Scientist: The target is archaeal ribonuclease P protein component 2: MVKFKVKPTLKENWRYISFELLSETKISEKQIVSKILNSLLSFLGELGTSNANLWLIEYDSKTSSGIVRCSNKALTEVIASLAIITSIGGSPMTFRVLGVSGTIKKTKDKYLNRKRK

The starting binder is a nanobody: EVQLVESGGGLVQAGGSLRLFCAASGFTISPRSMAWLRQAPGKRREWVAYILKHDITLYADSVRDRFTISRDNAKNTVSLQMNSLKPEDTAIYFCAATGTSSIPFGPKEEYFDHWGQGTQVTVSS

Modelled complex:
Amino acid sequence: MVKFKVKPTLKENWRYISFELLSETKISEKQIVSKILNSLLSFLGELGTSNANLWLIEYDSKTSSGIVRCSNKALTEVIASLAIITSIGGSPMTFRVLGVSGTIKKTKDKYLNRKRK
Amino acid sequence: EVQLVESGGGLVQAGGSLRLFCAASGFTISPRSMAWLRQAPGKRREWVAYILKHDITLYADSVRDRFTISRDNAKNTVSLQMNSLKPEDTAIYFCAATGTSSIPFGPKEEYFDHWGQGTQVTVSS
């Protein structure tokens, strides 16, 4: 029997998703934050967006690449919310997931440093 | 020493307006997400307004179109303009900031690492 409420879900296992944007135009951090937020709200609703615990950890507009972090339980839904974005500001673009890992160092070492060197 | 200090609260009649200010010291607000929350007696603390990096804003449905959050990076302050106040807006209002420049999607109280002590707003009928 247990039932004191200590929620295991307060111990989040994070996933770091590295991505690049495939677009003919450079896309600003403001543009991607707005578009990701609207996609999450539209696809997952307020509760789903909150439960995803999604953060933009970094974005580099010169390479059009970055890292987001979410809870491991929301990984598939977050990737889907990014994948359904097909334009920003009327210009076609797509998110390409480069890789997923449990730490930001491993994500950078394996997926991003090749683009930023 | 990171501090947030709220001001501008007080007593006002229904239909009136107040402007709250939150002054930050020990850090700059411009790369951070900031929020106003409120807690009425006997109720849980609830979101009122949220401002992300790049001044992207969200409002609770109960205050939409009546309240406006804004920030002034030169003065290192966030403000909340509250118009058409109702007795239901009576609460202690708290200012809060994230501890990093990373950007949280969706407002959650646990995302904020720094909090002011709150300022009381009382709206009489």

How does it sit, numbering each chain sequentially?

Colleague: The structures and binding effects here are all computed, not measured. In the binder's CDR2, Lys53, His54 and Ile56 meet a target helix spanning Glu29 to Ser34. In CDR3, Ile103 and Phe105 form backbone hydrogen bonds with target Leu56 and Leu54, respectively, and neighbouring side chains gather around target Trp55.

Scientist: The first trial is L58Y/S102I. Binder Leu58 grazes target Leu37, and binder Ser102 rests on target Trp55. Is the variant a stronger binder?

Colleague: No, it is predicted to be far weaker. Tyr58 reaches target Leu41, and Ile102 touches target Trp55 and Ile57. These added contacts don't explain the loss, and the start remains the working design.

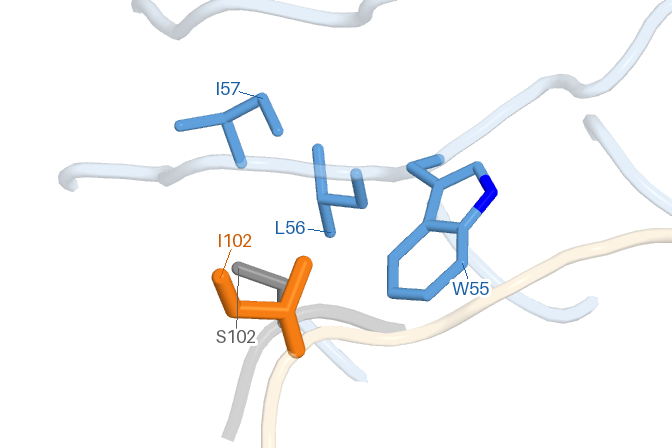
S102I, old side chain gray and new orange, with target Trp55, Leu56 and Ile57 in blue. Here and below, any dashes link polar atoms that lie close in one sampled model; the description keeps to bonds found in a majority of the models.

Scientist: In P104L/G106P, binder Pro104 starts against target Trp55, and binder Gly106 brushes target Leu37 and Thr49. Is it worth synthesizing for tighter binding?

Colleague: No, it is expected to bind much worse, and it has no reliable placement. Removing one proline and adding another may distort the loop around binder Phe105.

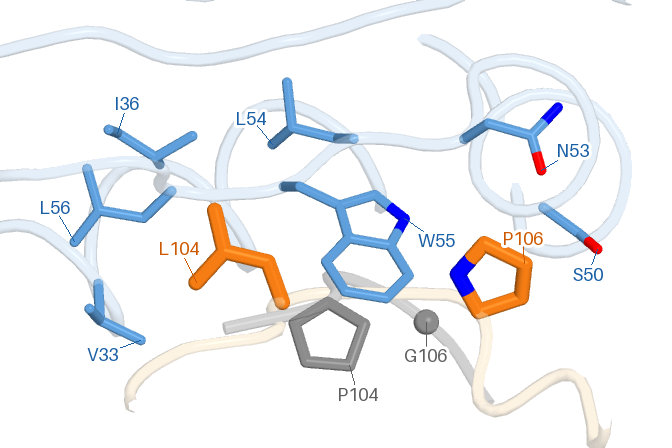
P104L/G106P, with target residues including Val33, Ser50 and Trp55.

Scientist: Binder Leu52 lightly touches target Val33 and Leu37. Is L52W bad news for binding?

Colleague: Yes, the prediction is worse. Trp52 does lie against target Leu37, but its large, rigid ring may be awkward to accommodate beside the helix.

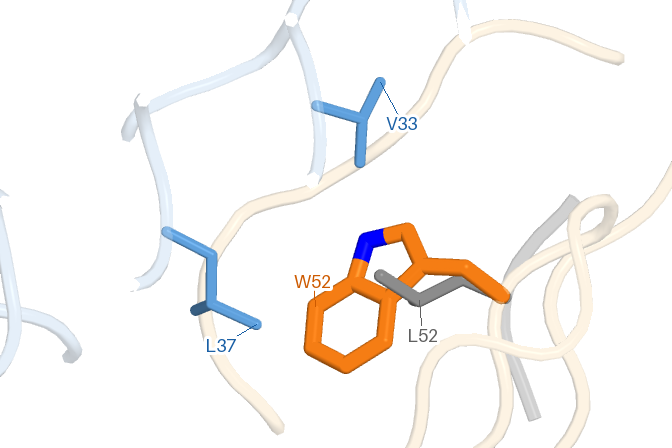
L52W beside target Val33 and Leu37.

Scientist: S102R/I103A changes binder Ser102, on target Trp55, and binder Ile103, on target Val33 and Leu56. Is it stronger than the working design?

Colleague: No, far weaker in the prediction, with no dependable pose. Alanine offers less nonpolar surface, and arginine brings bulk and charge to a hydrophobic patch. Either could be responsible.

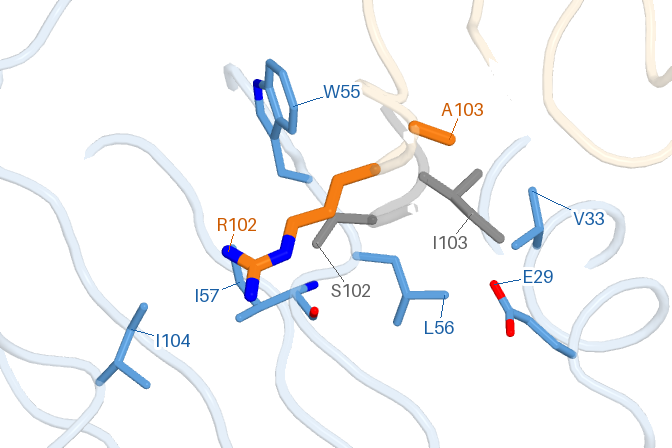
S102R/I103A, with target residues including Val33, Trp55, Leu56 and Ile57.

Scientist: S102D/K108N replaces that same serine and binder Lys108, which touches target Ser50 and hydrogen-bonds to target Asn53. Is it worth making?

Colleague: No, predicted binding is far worse, and the new contacts are uncertain. Shielding an aspartate from water beside target Trp55 could be costly, though this trial doesn't separate the substitutions.

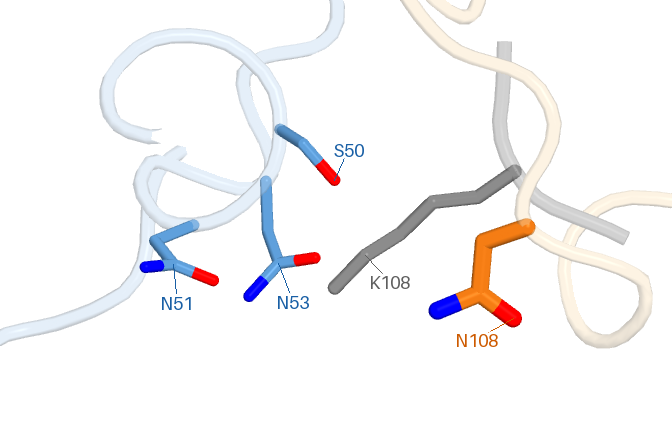
K108N laid onto the earlier design's pose, with target Ser50, Asn51 and Asn53.

Scientist: Binder Ser102 and Tyr111 both touch target Trp55, and the tyrosine hydrogen-bonds to target Asn53. Is S102A/Y111H bad news?

Colleague: No, it's good news for predicted binding, and this becomes the working design. Ala102 touches target Ile57 as well as Trp55, and His111 keeps the tyrosine's contacts, although binder Lys108 loses its bond to target Asn53. A small nonpolar group plausibly suits position 102, but the gain belongs to the pair.

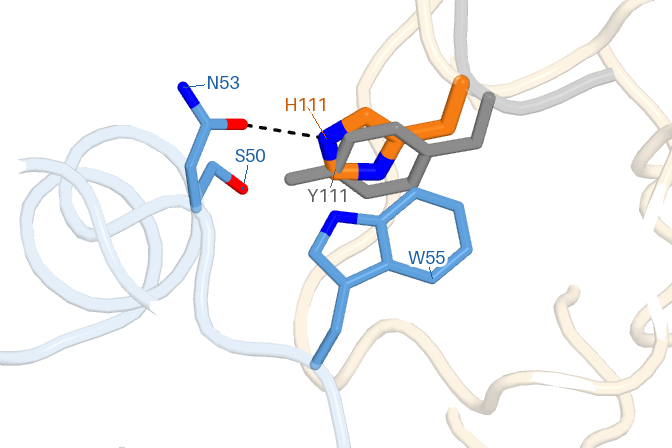
Y111H with target Ser50, Asn53 and Trp55.

Scientist: In I103S/D113N, binder Ile103 starts on target Val33 and Leu56, while binder Asp113 has no lasting target contact. Does the variant bind more strongly?

Colleague: No, it is modelled as much weaker. Ser103 only skims target Leu54, Trp55 and Leu56, without the backbone bond, and Asn113 finds no steady partner. Losing the isoleucine's hold on the strand is the likelier cause.

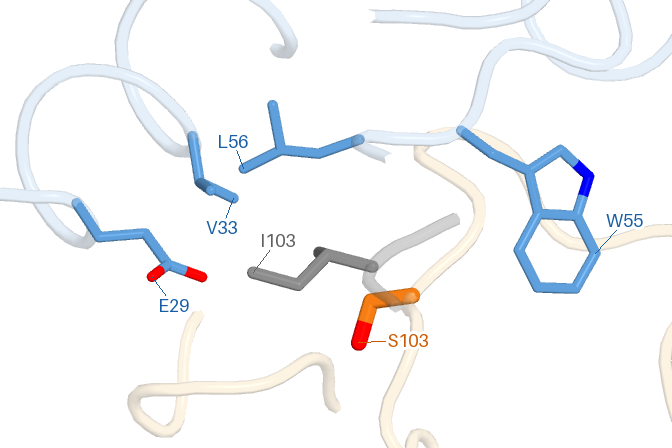
I103S with target Glu29, Val33, Trp55 and Leu56.

Scientist: L52Y/F105T changes binder Leu52, grazing the helix, and binder Phe105, nestled among target Val33, Ile36, Leu37, Leu40, Leu54, Trp55 and Leu56. Is it worth synthesizing?

Colleague: No, it is expected to bind far worse and cannot be placed with confidence. Threonine is probably too small and polar for that hydrophobic site, though Tyr52 may contribute too.

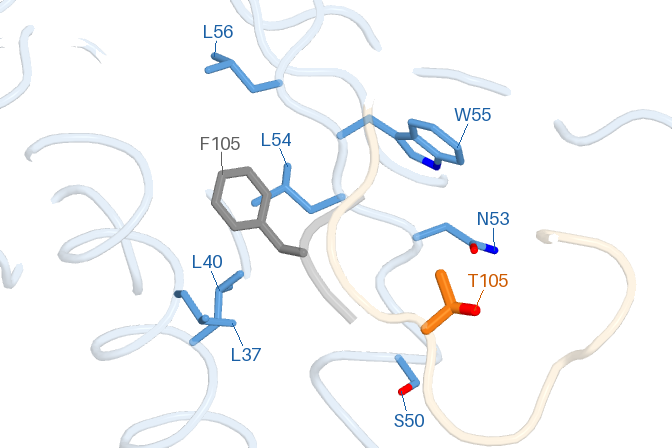
F105T laid onto the earlier design's pose, with target residues including Leu37, Leu40 and Leu54.

Scientist: Binder Lys108 now brushes target Ser50, Asn51 and Asn53. Binder His111 bonds to target Asn53 and leans on Trp55. Is K108N/H111F bad news?

Colleague: No, neither good nor bad in the prediction, so the working design stays. Asn108 hydrogen-bonds to target Ser50, including its backbone. Phe111 touches target Asn53 and Trp55 without a hydrogen bond, and binder Ile103 gains contact with target Glu29. Exposed hydrogen bonds compete with water, so these exchanges may be worth little.

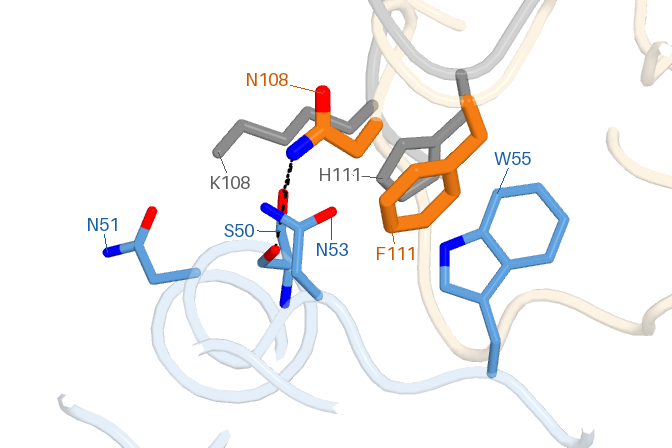
K108N/H111F with target Ser50, Asn51, Asn53 and Trp55.

Scientist: What about H111F alone, replacing that histidine beside target Asn53 and Trp55? Is it worth making?

Colleague: Probably not; computed binding looks unchanged, and it isn't kept. Phe111 rests on both residues, while binder Lys108 regains its bond to target Asn53. The histidine's hydrogen bond appears dispensable.

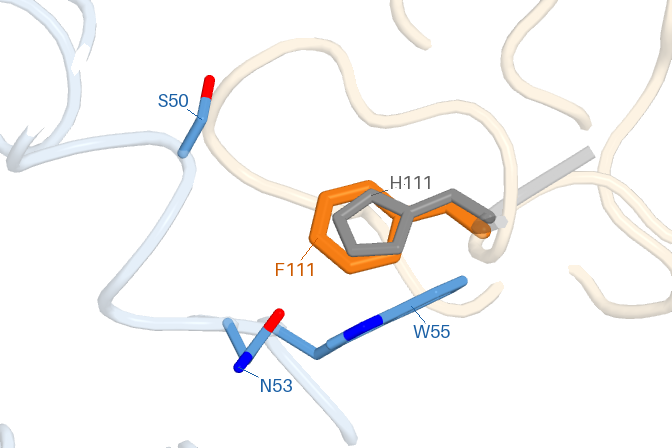
H111F with target Ser50, Asn53 and Trp55.

Scientist: P104E replaces the binder proline lying on target Trp55. Is this a stronger binder?

Colleague: No, it is predicted to be weaker. Glu104 still touches target Trp55, and the bond to target Asn53 passes from binder His111 to Lys108. Proline probably helps by holding the loop's shape and presenting a nonpolar ring to the tryptophan.

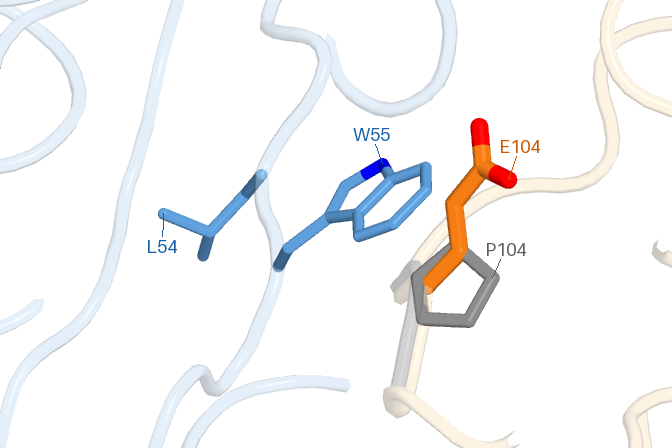
P104E beside target Leu54 and Trp55.

Scientist: L52M/H111S changes binder Leu52, just touching target Val33 and Leu37, and binder His111, on target Asn53 and Trp55. Is it worth synthesizing?

Colleague: Yes, likely worth it: predicted binding improves, and both substitutions join the working design. Met52 settles against target Val33. Ser111 keeps contact with target Trp55 but drops the Asn53 bond, and binder Pro107 loses a backbone bond to target Ser50. Flexible methionine may fit the helix better than leucine or tryptophan, but neither substitution is tested alone.

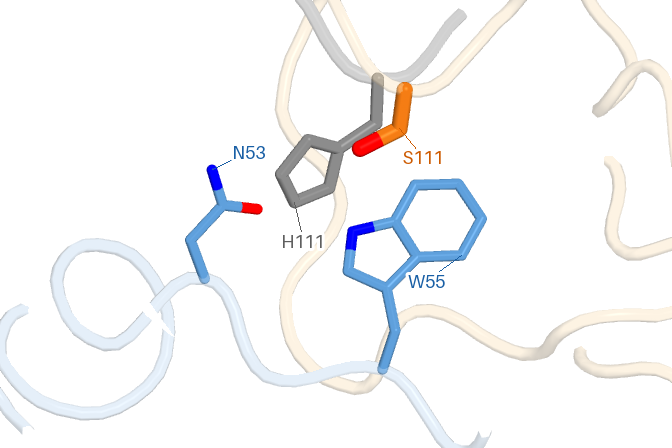
H111S beside target Asn53 and Trp55.

Scientist: Binder Gly106 now makes only glancing contact with target Ser50 and Leu54. Is G106Y bad news?

Colleague: No, it's good news: modelled binding is stronger, and it is carried forward. Tyr106 hydrogen-bonds to target Glu46 and lies along Glu46, Thr49 and Ser50. Binder Leu58 gains packing against target Leu37, while binder Ile103 loses contact with target Val33. The ring likely covers helix surface that glycine leaves bare, with a hydroxyl suited to the nearby acid.

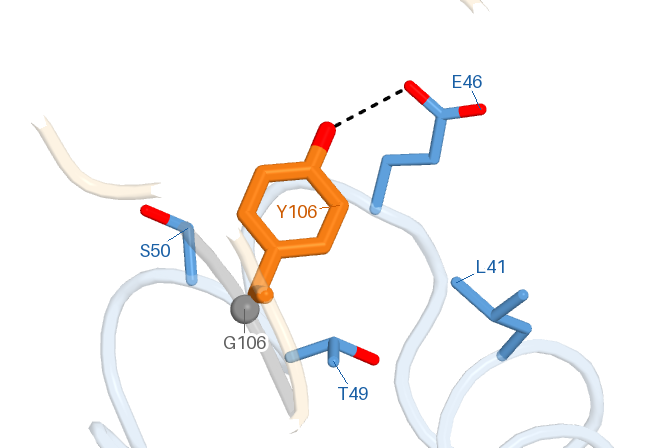
G106Y with target Leu41, Glu46, Thr49 and Ser50.

Scientist: In T98V/D113A, binder Thr98 starts by grazing target Trp55, and binder Asp113 has no steady target partner. Is the variant stronger?

Colleague: No, it is predicted to be equivalent and isn't kept. Val98 sits against target Trp55, Ala113 makes no lasting contact, and binder Ile103 regains target Val33. The extra packing brings no evident benefit.

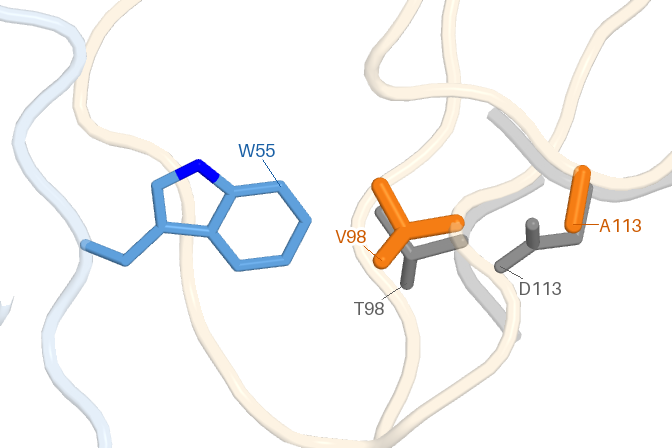
T98V/D113A with target Trp55.

Scientist: I103R/F105D changes binder Ile103, on target Leu56, and binder Phe105, in the hydrophobic site between helix and strand. Is it worth making?

Colleague: No, it is expected to bind far worse, with no trustworthy pose. Both substitutions put charges where nonpolar side chains sit, probably sacrificing the packing and the backbone pairing with it.

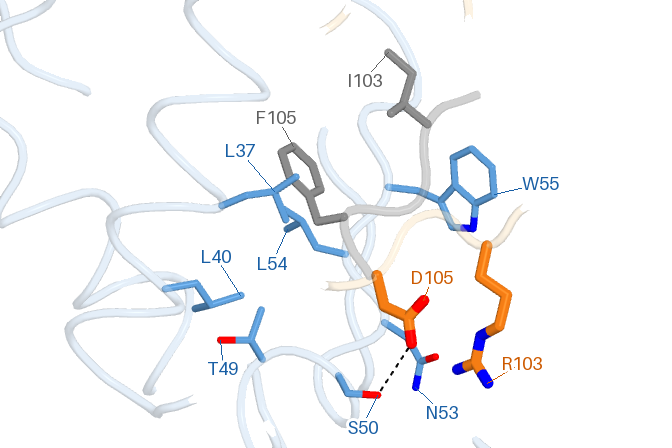
I103R/F105D, with target residues including Leu37, Leu40, Leu54 and Trp55.

Scientist: Which design ranks highest overall?

Colleague: The one carrying L52M/S102A/G106Y/Y111S: EVQLVESGGGLVQAGGSLRLFCAASGFTISPRSMAWLRQAPGKRREWVAYIMKHDITLYADSVRDRFTISRDNAKNTVSLQMNSLKPEDTAIYFCAATGTSAIPFYPKEESFDHWGQGTQVTVSS

It is predicted to bind far better than the start, with a confidently modelled interface. In this complex, binder Met52 and Leu58 both rest on target Leu37. Target Glu46 forms a salt bridge with binder framework Arg64, although the like-charged binder Asp61 is also close.

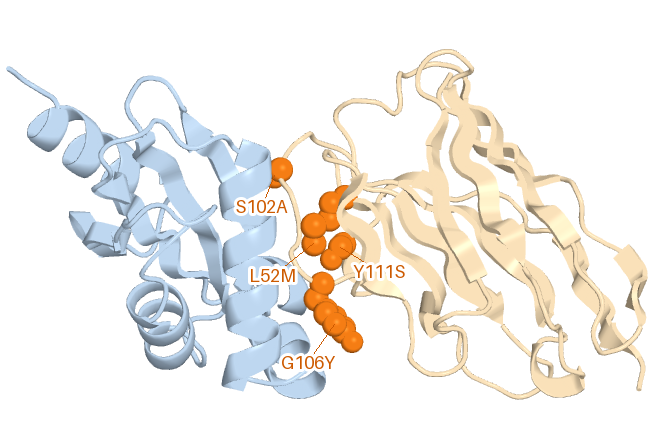
The whole final complex, target pale blue and binder pale orange, with side chains that differ from the start as orange spheres.

Scientist: So what does this target want from a binder?

Colleague: The predictions favor a hydrophobic CDR3 core: Phe105 between the target's helix and strand, Ile103 paired with that strand, and Pro104 against target Trp55. They also favor tyrosine at binder position 106, reaching target Glu46. Small Ala102 and flexible Met52 look suitable, though each gain comes paired with a change at binder position 111, which accepts several side chains and seems to need no hydrogen bond. Binder Lys53, His54 and Ile56 hold the helix in the models, but alternatives are untested.

The predictions argue against tryptophan at binder position 52 and against replacing Pro104. Judging from paired substitutions, they also discourage bulky or charged residues at 102, and small, polar or charged ones at 103 and 105.